# Antibody Fv variants against a DUF3194 domain-containing protein

The target is a DUF3194 domain-containing protein from the TACK group of archaea.

Target sequence: METVEDIGLPELTSEQIEELCSVAEEAARKHVLSKVSPKRIESLNISVETEGTKPVTITVDVEVSLSPIMKNFNVEKLADEAVKEAFSSVEKYLRELKCQSEK

Starting design, heavy then light variable domain, each chain numbered sequentially from its first residue: VH: QVQLVESGGGVVQPGRSLRLSCAASGFTFSRRDMHWVRQAPGKGLEWVAVMKSRDGKTDYVDSVKGRFTISRDNSKNTLYLQMNRLRAEDTAVYYCARQSPETLLIDYLPPVSYIDVWGQGTTVTVSS VL: DIQMTQSPSSLSASVGDRVTITCRASQGISLRLGWYQQKPGKAPKRLIYAALALASGVPSRFSGSGSGTEFTLTISSVQPEDFVTYYCLQQDSTPYTFGGGTKVEIK

Backbone model:
């Protein structure tokens, strides 16, 4: 049985949402660059979109294209890992915000 | 503009085969899980099958297992449903549907995904 | 397999009424529940995803609530274009399963 965790945050400001998107993008990019040299990357597109107000949702999509010399590399796994790192960093940011709001 | 266009429907006799196609455009097809969903005349929606993008794994509703095969050709941006040994109860409008990327509700964990785009459908009629 | 029980199967309402539709899952599905609207002869349209989130372009009179096994779609003030059919869909595990549908009819 899977449970949902409610972090219990107040409504986020526009600035907090912008920072959250930056946190997600930076984490995804950092992960990709930690696994593949920039010289081997033909394109790296990280899309972070937010929607709604109660709740606000975040969608992270990572597209990676590598040099043909890298054709045996599992690009889909790399992209999936980058998305997971983005969400992990978003979670950390949100928990830190909760600590600030409780004082 | 995101678009899913189904084709290949028609009228066939029980026991025959049909192959449905779903042409995708406006997004990176190879990176999305894809589904077939059907609706019998005057009835509700029924999920039929999924093709996962990451590993190509598939799953099906029990009533079509062993008879239907979902497949994709990423070079043609096309999803397929091969339907063999068709039965009268397979009569339906068949919809192609796309799954969203991972999405997080900010107050809630973990992330989820869901069907976000539908085609307009193609009609399959199985009658003697 | 997860069974989805949607109720009522139909209801009558006047313009401006509050409409509530319920789906119950046979086991916990966390927030993995979507609500879809379908006009006659048309493909379904996404209204609510992840049980709670309003899809882009969907009027704010629509809202979703619930988690786990009990979920509700609410239309706060039903409009003429809302007299159509609604389905819930669980997306927790395959086979994905729809509720039986609710036809909202003008009184």
């Amino acid at each position: 049985m899977e449970t949902v965790e409610d972090i219990g945050l107040p409504e986020l400001t526009s600035e907090q949402i912008e920072e959250l998107c930056s946190v997600a993008e930076e984490a995804a990019r950092k992960h990709v660059l930690s696994k593949v040299s920039p010289k081997r990357i033909e394109s790296l597109n990280i899309s972070v979109e937010t929607e709604g107000t109660k709740p606000v949702t975040i969608t992270v999509d990572v597209e990676v294209s590598l040099s043909p010399i890298m054709k045996n590399f599992n690009v889909e796994k790399l992209a999936d890992e980058a998305v997971k790192e983005a969400f992990s960093s978003v979670e950390k940011y949100l928990r830190e915000l909760k600590c600030q709001s409780e004082k | 503009q995101v678009q899913l266009v189904e084709s290949g429907g028609g009228v066939v006799q029980p026991g025959r085969s049909l192959r449905l196609s779903c042409a995708a455009s406006g997004f990176t097809f190879s990176r999305r899980d894809m589904h077939w969903v059907r609706q019998a005349p005057g009835k509700g929606l029924e999920w039929v099958a999924v093709m996962k993008s990451r590993d190509g794994k598939t799953d099906y509703v029990d009533s079509v297992k062993g008879r239907f095969t979902i497949s994709r050709d990423n070079s043609k941006n096309t999803l397929y449903l091969q339907m063999n040994r068709l039965r009268a109860e397979d009569t339906a409008v068949y919809y192609c549907a796309r799954q969203s990327p991972e999405t997080l509700l900010i107050d809630y964990l973990p992330p989820v995904s869901y069907i976000d785009v539908w085609g307009q459908g193609t009609t399959v009629t199985v009658s003697s | 397999d997860i069974q989805m029980t949607q109720s009522p199967s139909s209801l009558s309402a006047s313009v401006g009424d509050r409409v509530t539709i319920t789906c119950r899952a046979s086991q916990g599905i966390s927030l993995r529940l979507g609500w879809y609207q379908q006009k006659p002869g048309k493909a379904p349209k996404r209204l609510i995803y992840a049980a709670l989130a309003l899809a882009s372009g969907v009027p704010s009179r629509f809202s979703g609530s619930g988690s786990g096994t009990e979920f509700t779609l609410t239309i706060s003030s039903v409009q003429p274009e809302d007299f159509v059919t609604y389905y819930c869909l669980q997306q927790d595990s395959t086979p994905y399963t729809f509720g039986g549908g609710t036809k909202v009819e003008i009184k």

Both the structures and the effects on binding described here are computed estimates, and none has been tested by experiment.

## The tip of CDR-H3 and the light-chain edge

The first variant carries two substitutions, heavy Y108H in CDR-H3 and light S56K in CDR-L2. It ranks about level with the starting design, which stays the working design. Heavy Y108 packs against the target's V4 and D6; H108 keeps V4 but loses D6. Light S56 bonds to the target's E51 through its backbone, and K56 does the same. That bond probably survives because it does not depend on the side chain.

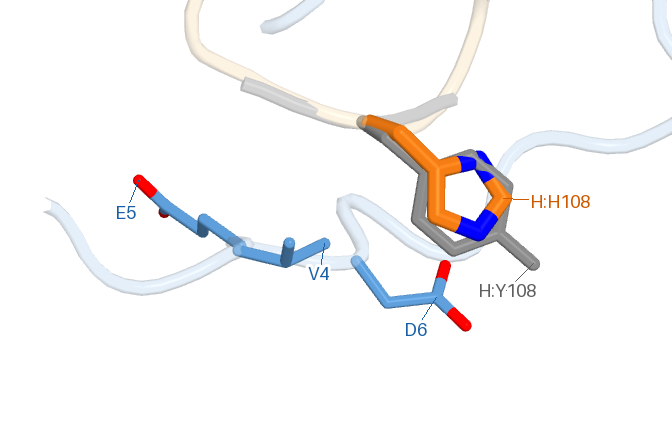
Heavy Y108H with the target's V4, E5 and D6; the old side chain is gray, the new one orange and the target's residues blue. The close-ups each come from a single predicted structure, whose polar contacts are dashed; some don't hold up in repeat predictions, and the text doesn't count them.

The next variant is light Y49R, a framework substitution beside CDR-L2. Predicted affinity is essentially unchanged, and the substitution is not carried forward. Y49 hydrogen-bonds to the target's E51 and T57 and packs on T57. R49 keeps both T57 contacts and meets E51 through a salt bridge instead. One polar contact with an acidic residue seems to stand in for another, with no net gain.

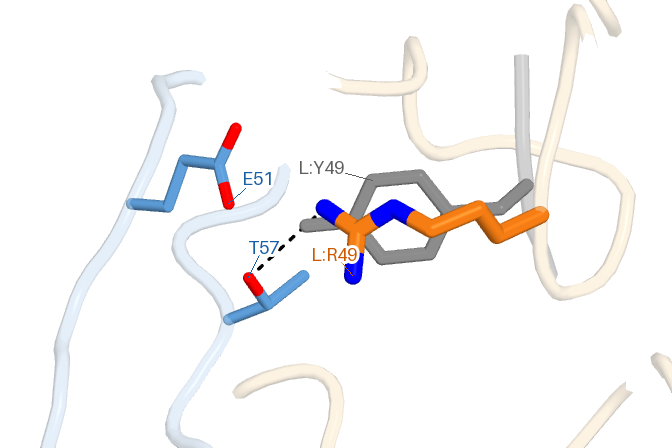
Light Y49R with the target's E51 and T57.

Heavy L109Y changes a CDR-H3 residue near the target's N-terminal segment and a helix. The variant ranks about the same, so the working design keeps L109. There, L109 shares a backbone-to-backbone hydrogen bond with the target's E5 and packs on E5, I7 and E91. Y109 retains only the E91 packing. On contacts alone a decrease might be expected, and nothing in the model explains why none appears.

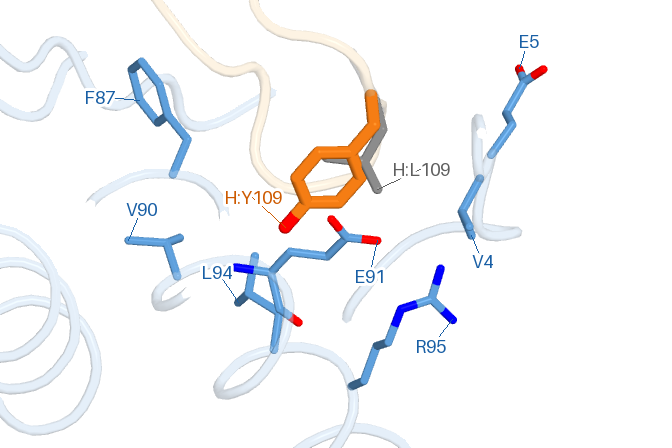
Heavy L109Y with the target's V4, E5, F87, V90, E91, L94 and R95.

Light R32K sits in CDR-L1, facing the start of the target chain. No real change in predicted affinity follows, and R32 stays. Both side chains form a salt bridge with the target's E2. The likely reason for the tie is that lysine carries the same positive charge as arginine.

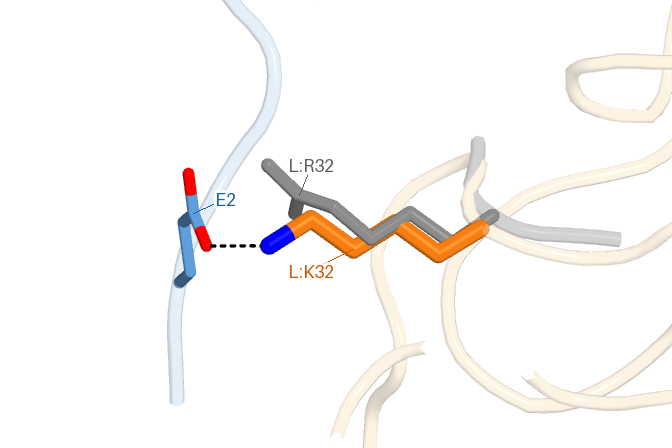
Light R32K with the target's E2.

## The middle and far end of CDR-H3

Two CDR-H3 substitutions come together in this variant, heavy I106L and heavy Y108R. Its rank is about equal to that of the working design, which is kept. I106 packs among the target's L12, V56, I58 and L94; L106 holds V56 and I58 and reaches L20, while its backbone bond to V56 persists. R108 keeps the packing on V4 and D6 and adds a salt bridge with D6. Leucine is as greasy as isoleucine, which may be why the pocket accepts it, though the pairing leaves each separate effect unknown.

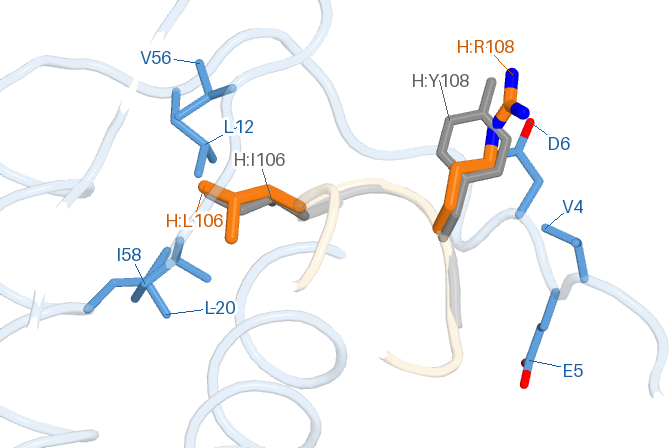
Heavy I106L and Y108R with the target's V4, E5, D6, L12, L20, V56 and I58.

The next variant joins heavy P111R, at the far end of CDR-H3, with light Q91E in CDR-L3. Predicted affinity increases, and both substitutions enter the working design. P111 packs on the target's F87; R111 keeps that packing and adds a salt bridge with E91. Light residue 91 has no steady target contact before or after. Nearby, heavy L104 gains packing on I58 and V90, and heavy D107 now bonds to the backbone of V56, while L105 loses P55 and L109 loses E91. The new charge pair at R111 is a plausible source of the gain, but the two substitutions are never tested apart.

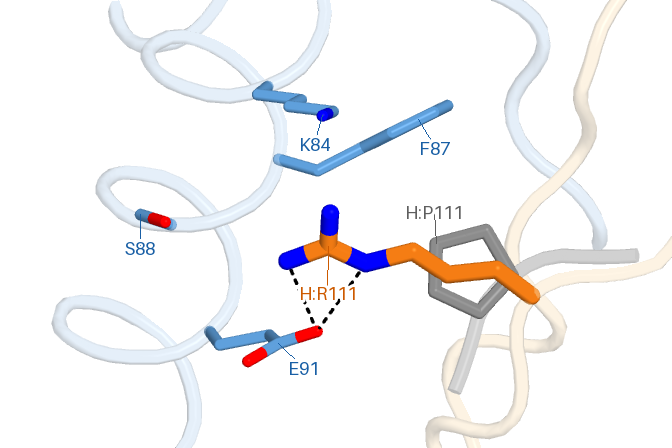
Heavy P111R with the target's K84, F87, S88 and E91.

Heavy I106V returns to the middle of CDR-H3 with a smaller side chain. The variant ranks about the same as the working design, and I106 remains. V106 keeps the backbone bond to V56 and the packing on V56, I58 and L94, giving up only L20. The shorter side chain is still nonpolar, which probably suits these neighbors well enough.

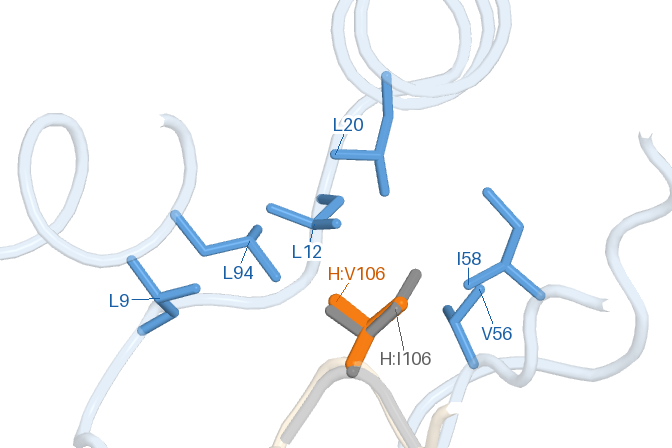
Heavy I106V with the target's L9, L12, L20, V56, I58 and L94.

Heavy I106R, at the same position, is paired with light S30T in CDR-L1. Predicted affinity decreases sharply, and neither substitution is kept. R106 still touches L9, L12, V56 and L94 and holds its backbone bond, but its contacts with L20 and I58 disappear. Light T30 packs on the target's E2 and V4, where S30 makes only marginal contact. Elsewhere, heavy R31 loses a salt bridge with E76, and heavy D107 loses its bond to the V56 backbone. A likely cause is the placing of a positive charge among aliphatic side chains, although S30T is not isolated.

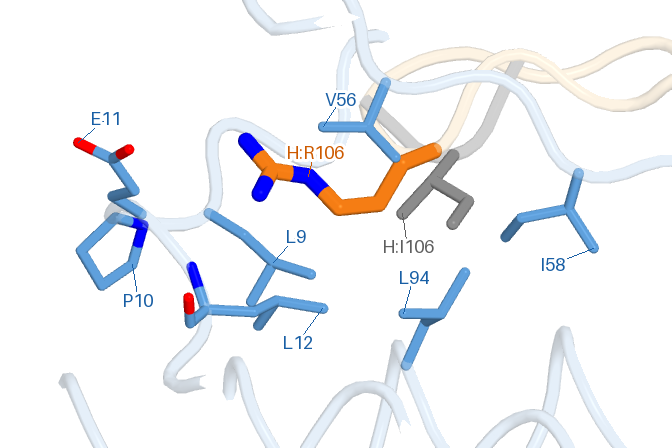
Heavy I106R with the target's L9, P10, E11, L12, V56, I58 and L94.

## CDR-H1 and the strand-and-helix side of CDR-H3

Heavy T28N in CDR-H1 and heavy L104F in CDR-H3 make up this variant. It ranks worse than the working design, which is unchanged. N28 gains a hydrogen bond to the target's E63 and packs on it. F104 keeps the packing of L104 on I58, F87 and V90 and adds L94, yet heavy R111 loses its salt bridge with E91. The loss of that charge pair may outweigh the added contacts; which substitution is responsible cannot be told.

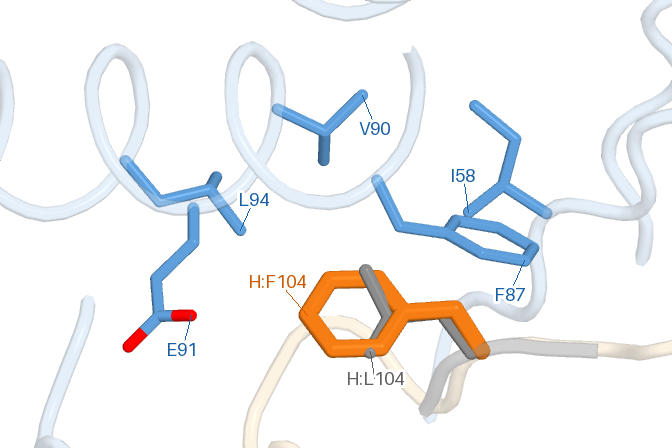
Heavy L104F with the target's I58, F87, V90, E91 and L94.

Heavy E102P lies near the start of CDR-H3, between a target strand and a helix. The variant ranks better, and P102 becomes part of the working design. E102 packs only on the target's F87. P102 packs on both F87 and V83 and shares a backbone-to-backbone hydrogen bond with V60. R111 also gains a hydrogen bond to S88, and L105 regains P55. Replacing a charged side chain with a nonpolar one probably suits the V83 and F87 surface.

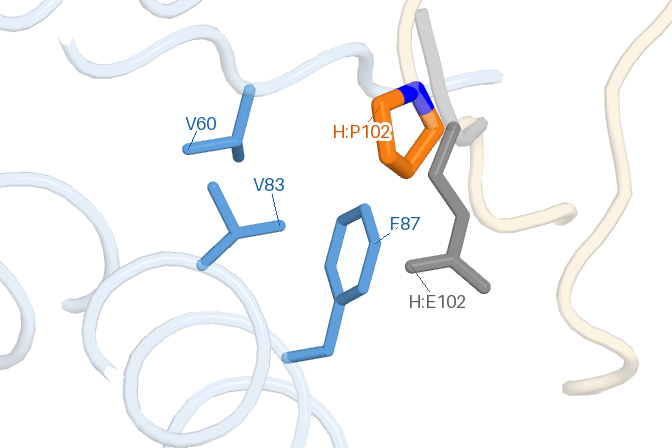
Heavy E102P with the target's V60, V83 and F87.

This variant pairs heavy L105W in CDR-H3 with light L31I in CDR-L1. Its predicted affinity is far lower, and the working design stands. L105 packs on the target's P55 and T57, and light L31 packs on V4. For both replacements the model gives no dependable placement, so contacts cannot explain the result. Tryptophan's much greater bulk is one possible cause, but L31I is never tried alone.

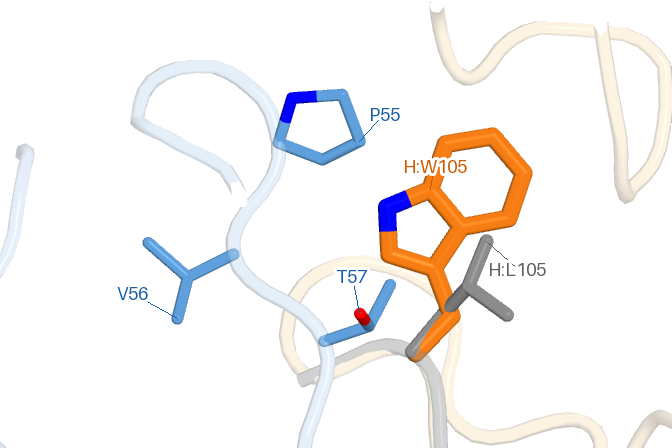
Heavy L105W with the target's P55, V56 and T57.

Heavy L104Y and heavy D107L both fall within CDR-H3. Together they make the variant rank far worse, and neither is carried forward. Y104 keeps the backbone bond to I58 and the packing on I58, F87 and V90. L107 keeps its backbone bond to I7 and packs on L9, but the D107 side chain's hydrogen bond to the V56 backbone is gone. Leucine cannot replace that polar contact, which may account for part of the drop; the share due to L104Y stays unresolved.

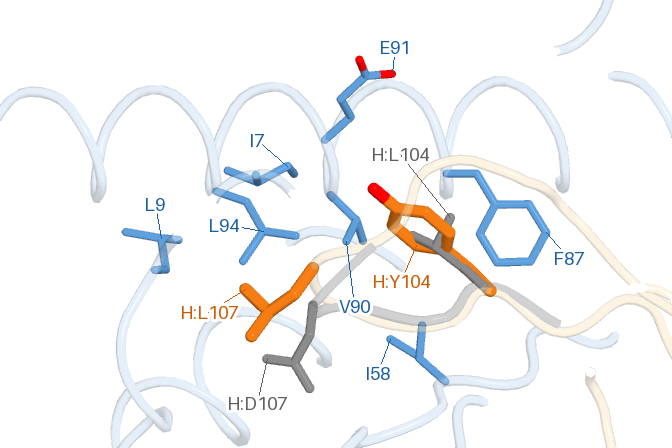
Heavy L104Y and D107L with the target's I7, L9, I58, F87, V90, E91 and L94.

## The outer end of CDR-H3 and its neighbors

Heavy P110F is a substitution in CDR-H3 beside the target's N-terminal segment. Predicted affinity increases, and F110 joins the working design. P110 packs on V4 alone, whereas F110 packs on V4 and E2. Heavy L109 also gains packing on E91 and L94, and I106 gains L9. The larger aromatic side chain probably offers more nonpolar surface to V4.

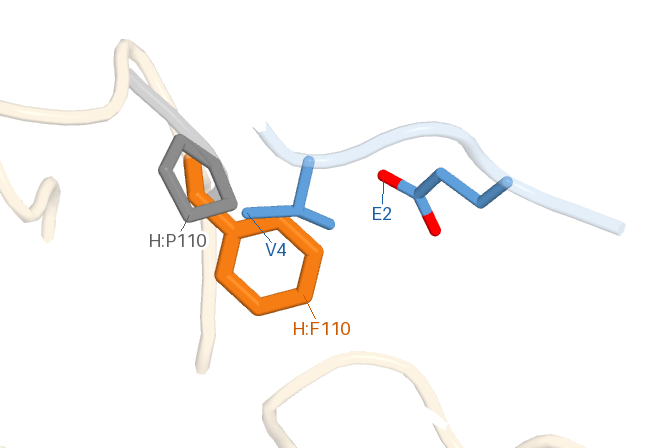
Heavy P110F with the target's E2 and V4.

Heavy L105M exchanges one flexible nonpolar side chain for another in CDR-H3. The result is a tie in predicted affinity, and L105 is retained. Both residues pack on the target's P55 and T57. Their similar size and greasy character probably explain the match.

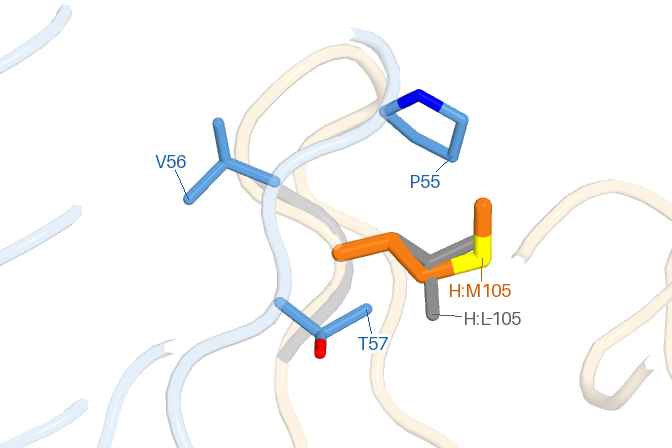
Heavy L105M with the target's P55, V56 and T57.

Heavy T103V in CDR-H3 is combined with light S30A in CDR-L1. This variant ranks about the same, so the working design keeps T103 and S30. T103 packs on the target's T57 and hydrogen-bonds to T59; V103 has only faint contact with I58, T59 and F87. Light S30 hydrogen-bonds to E2, while A30 merely packs on it. Contacts of heavy T28, R31 and R54 thin out as well. Why these losses leave the rank unmoved is not clear from the contacts.

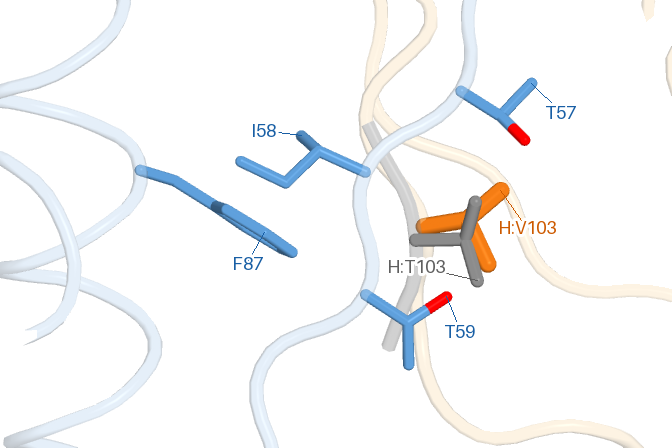
Heavy T103V with the target's T57, I58, T59 and F87.

The best design overall therefore carries heavy E102P, P110F and P111R with light Q91E. It ranks far better than the starting design, and its interface is modeled with confidence.

Final design, heavy then light variable domain: VH: QVQLVESGGGVVQPGRSLRLSCAASGFTFSRRDMHWVRQAPGKGLEWVAVMKSRDGKTDYVDSVKGRFTISRDNSKNTLYLQMNRLRAEDTAVYYCARQSPPTLLIDYLFRVSYIDVWGQGTTVTVSS VL: DIQMTQSPSSLSASVGDRVTITCRASQGISLRLGWYQQKPGKAPKRLIYAALALASGVPSRFSGSGSGTEFTLTISSVQPEDFVTYYCLQEDSTPYTFGGGTKVEIK

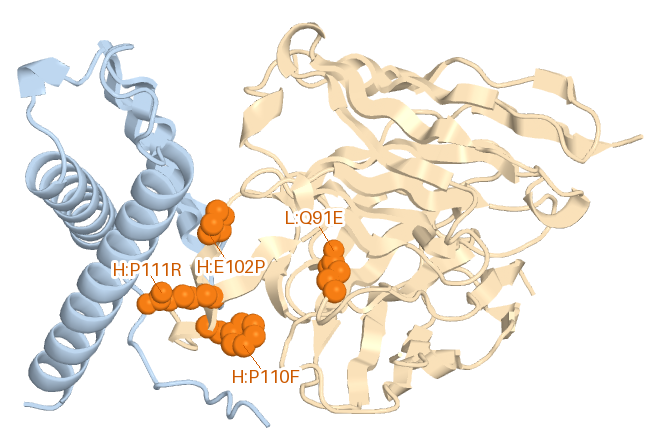
The whole final complex, target pale blue and binder pale orange, with side chains that differ from the start as orange spheres.

## What this target wants from a binder

The predictions favor a CDR-H3 that carries most of the interface. Heavy 106 wants a nonpolar, aliphatic side chain among the target's L9, L20, V56, I58 and L94: isoleucine, leucine and valine rank alike, while the variant with arginine falls far behind. Heavy 105 accepts leucine or methionine against P55 and T57; tryptophan is best avoided, with some doubt because it came with a second substitution. Leucine is the safest choice at heavy 104, since both variants with an aromatic there rank lower, each alongside another change.

Around the target's helix, nonpolar proline at heavy 102 is favored over glutamate beside V83 and F87. Arginine at heavy 111 can pair with E91, though its benefit is not separated from that of light Q91E. Phenylalanine at heavy 110 is favored over proline against V4 and E2. Keeping aspartate at heavy 107 looks prudent, as its side chain bonds to the V56 backbone.

The light chain mostly meets acidic residues, and its edge is tolerant. Arginine or lysine at 32 serves E2, and tyrosine or arginine at 49 serves E51. New positive charge is no guarantee of a gain, however: neither light Y49R nor the variant with heavy Y108R improves the predicted rank, despite their added salt bridges.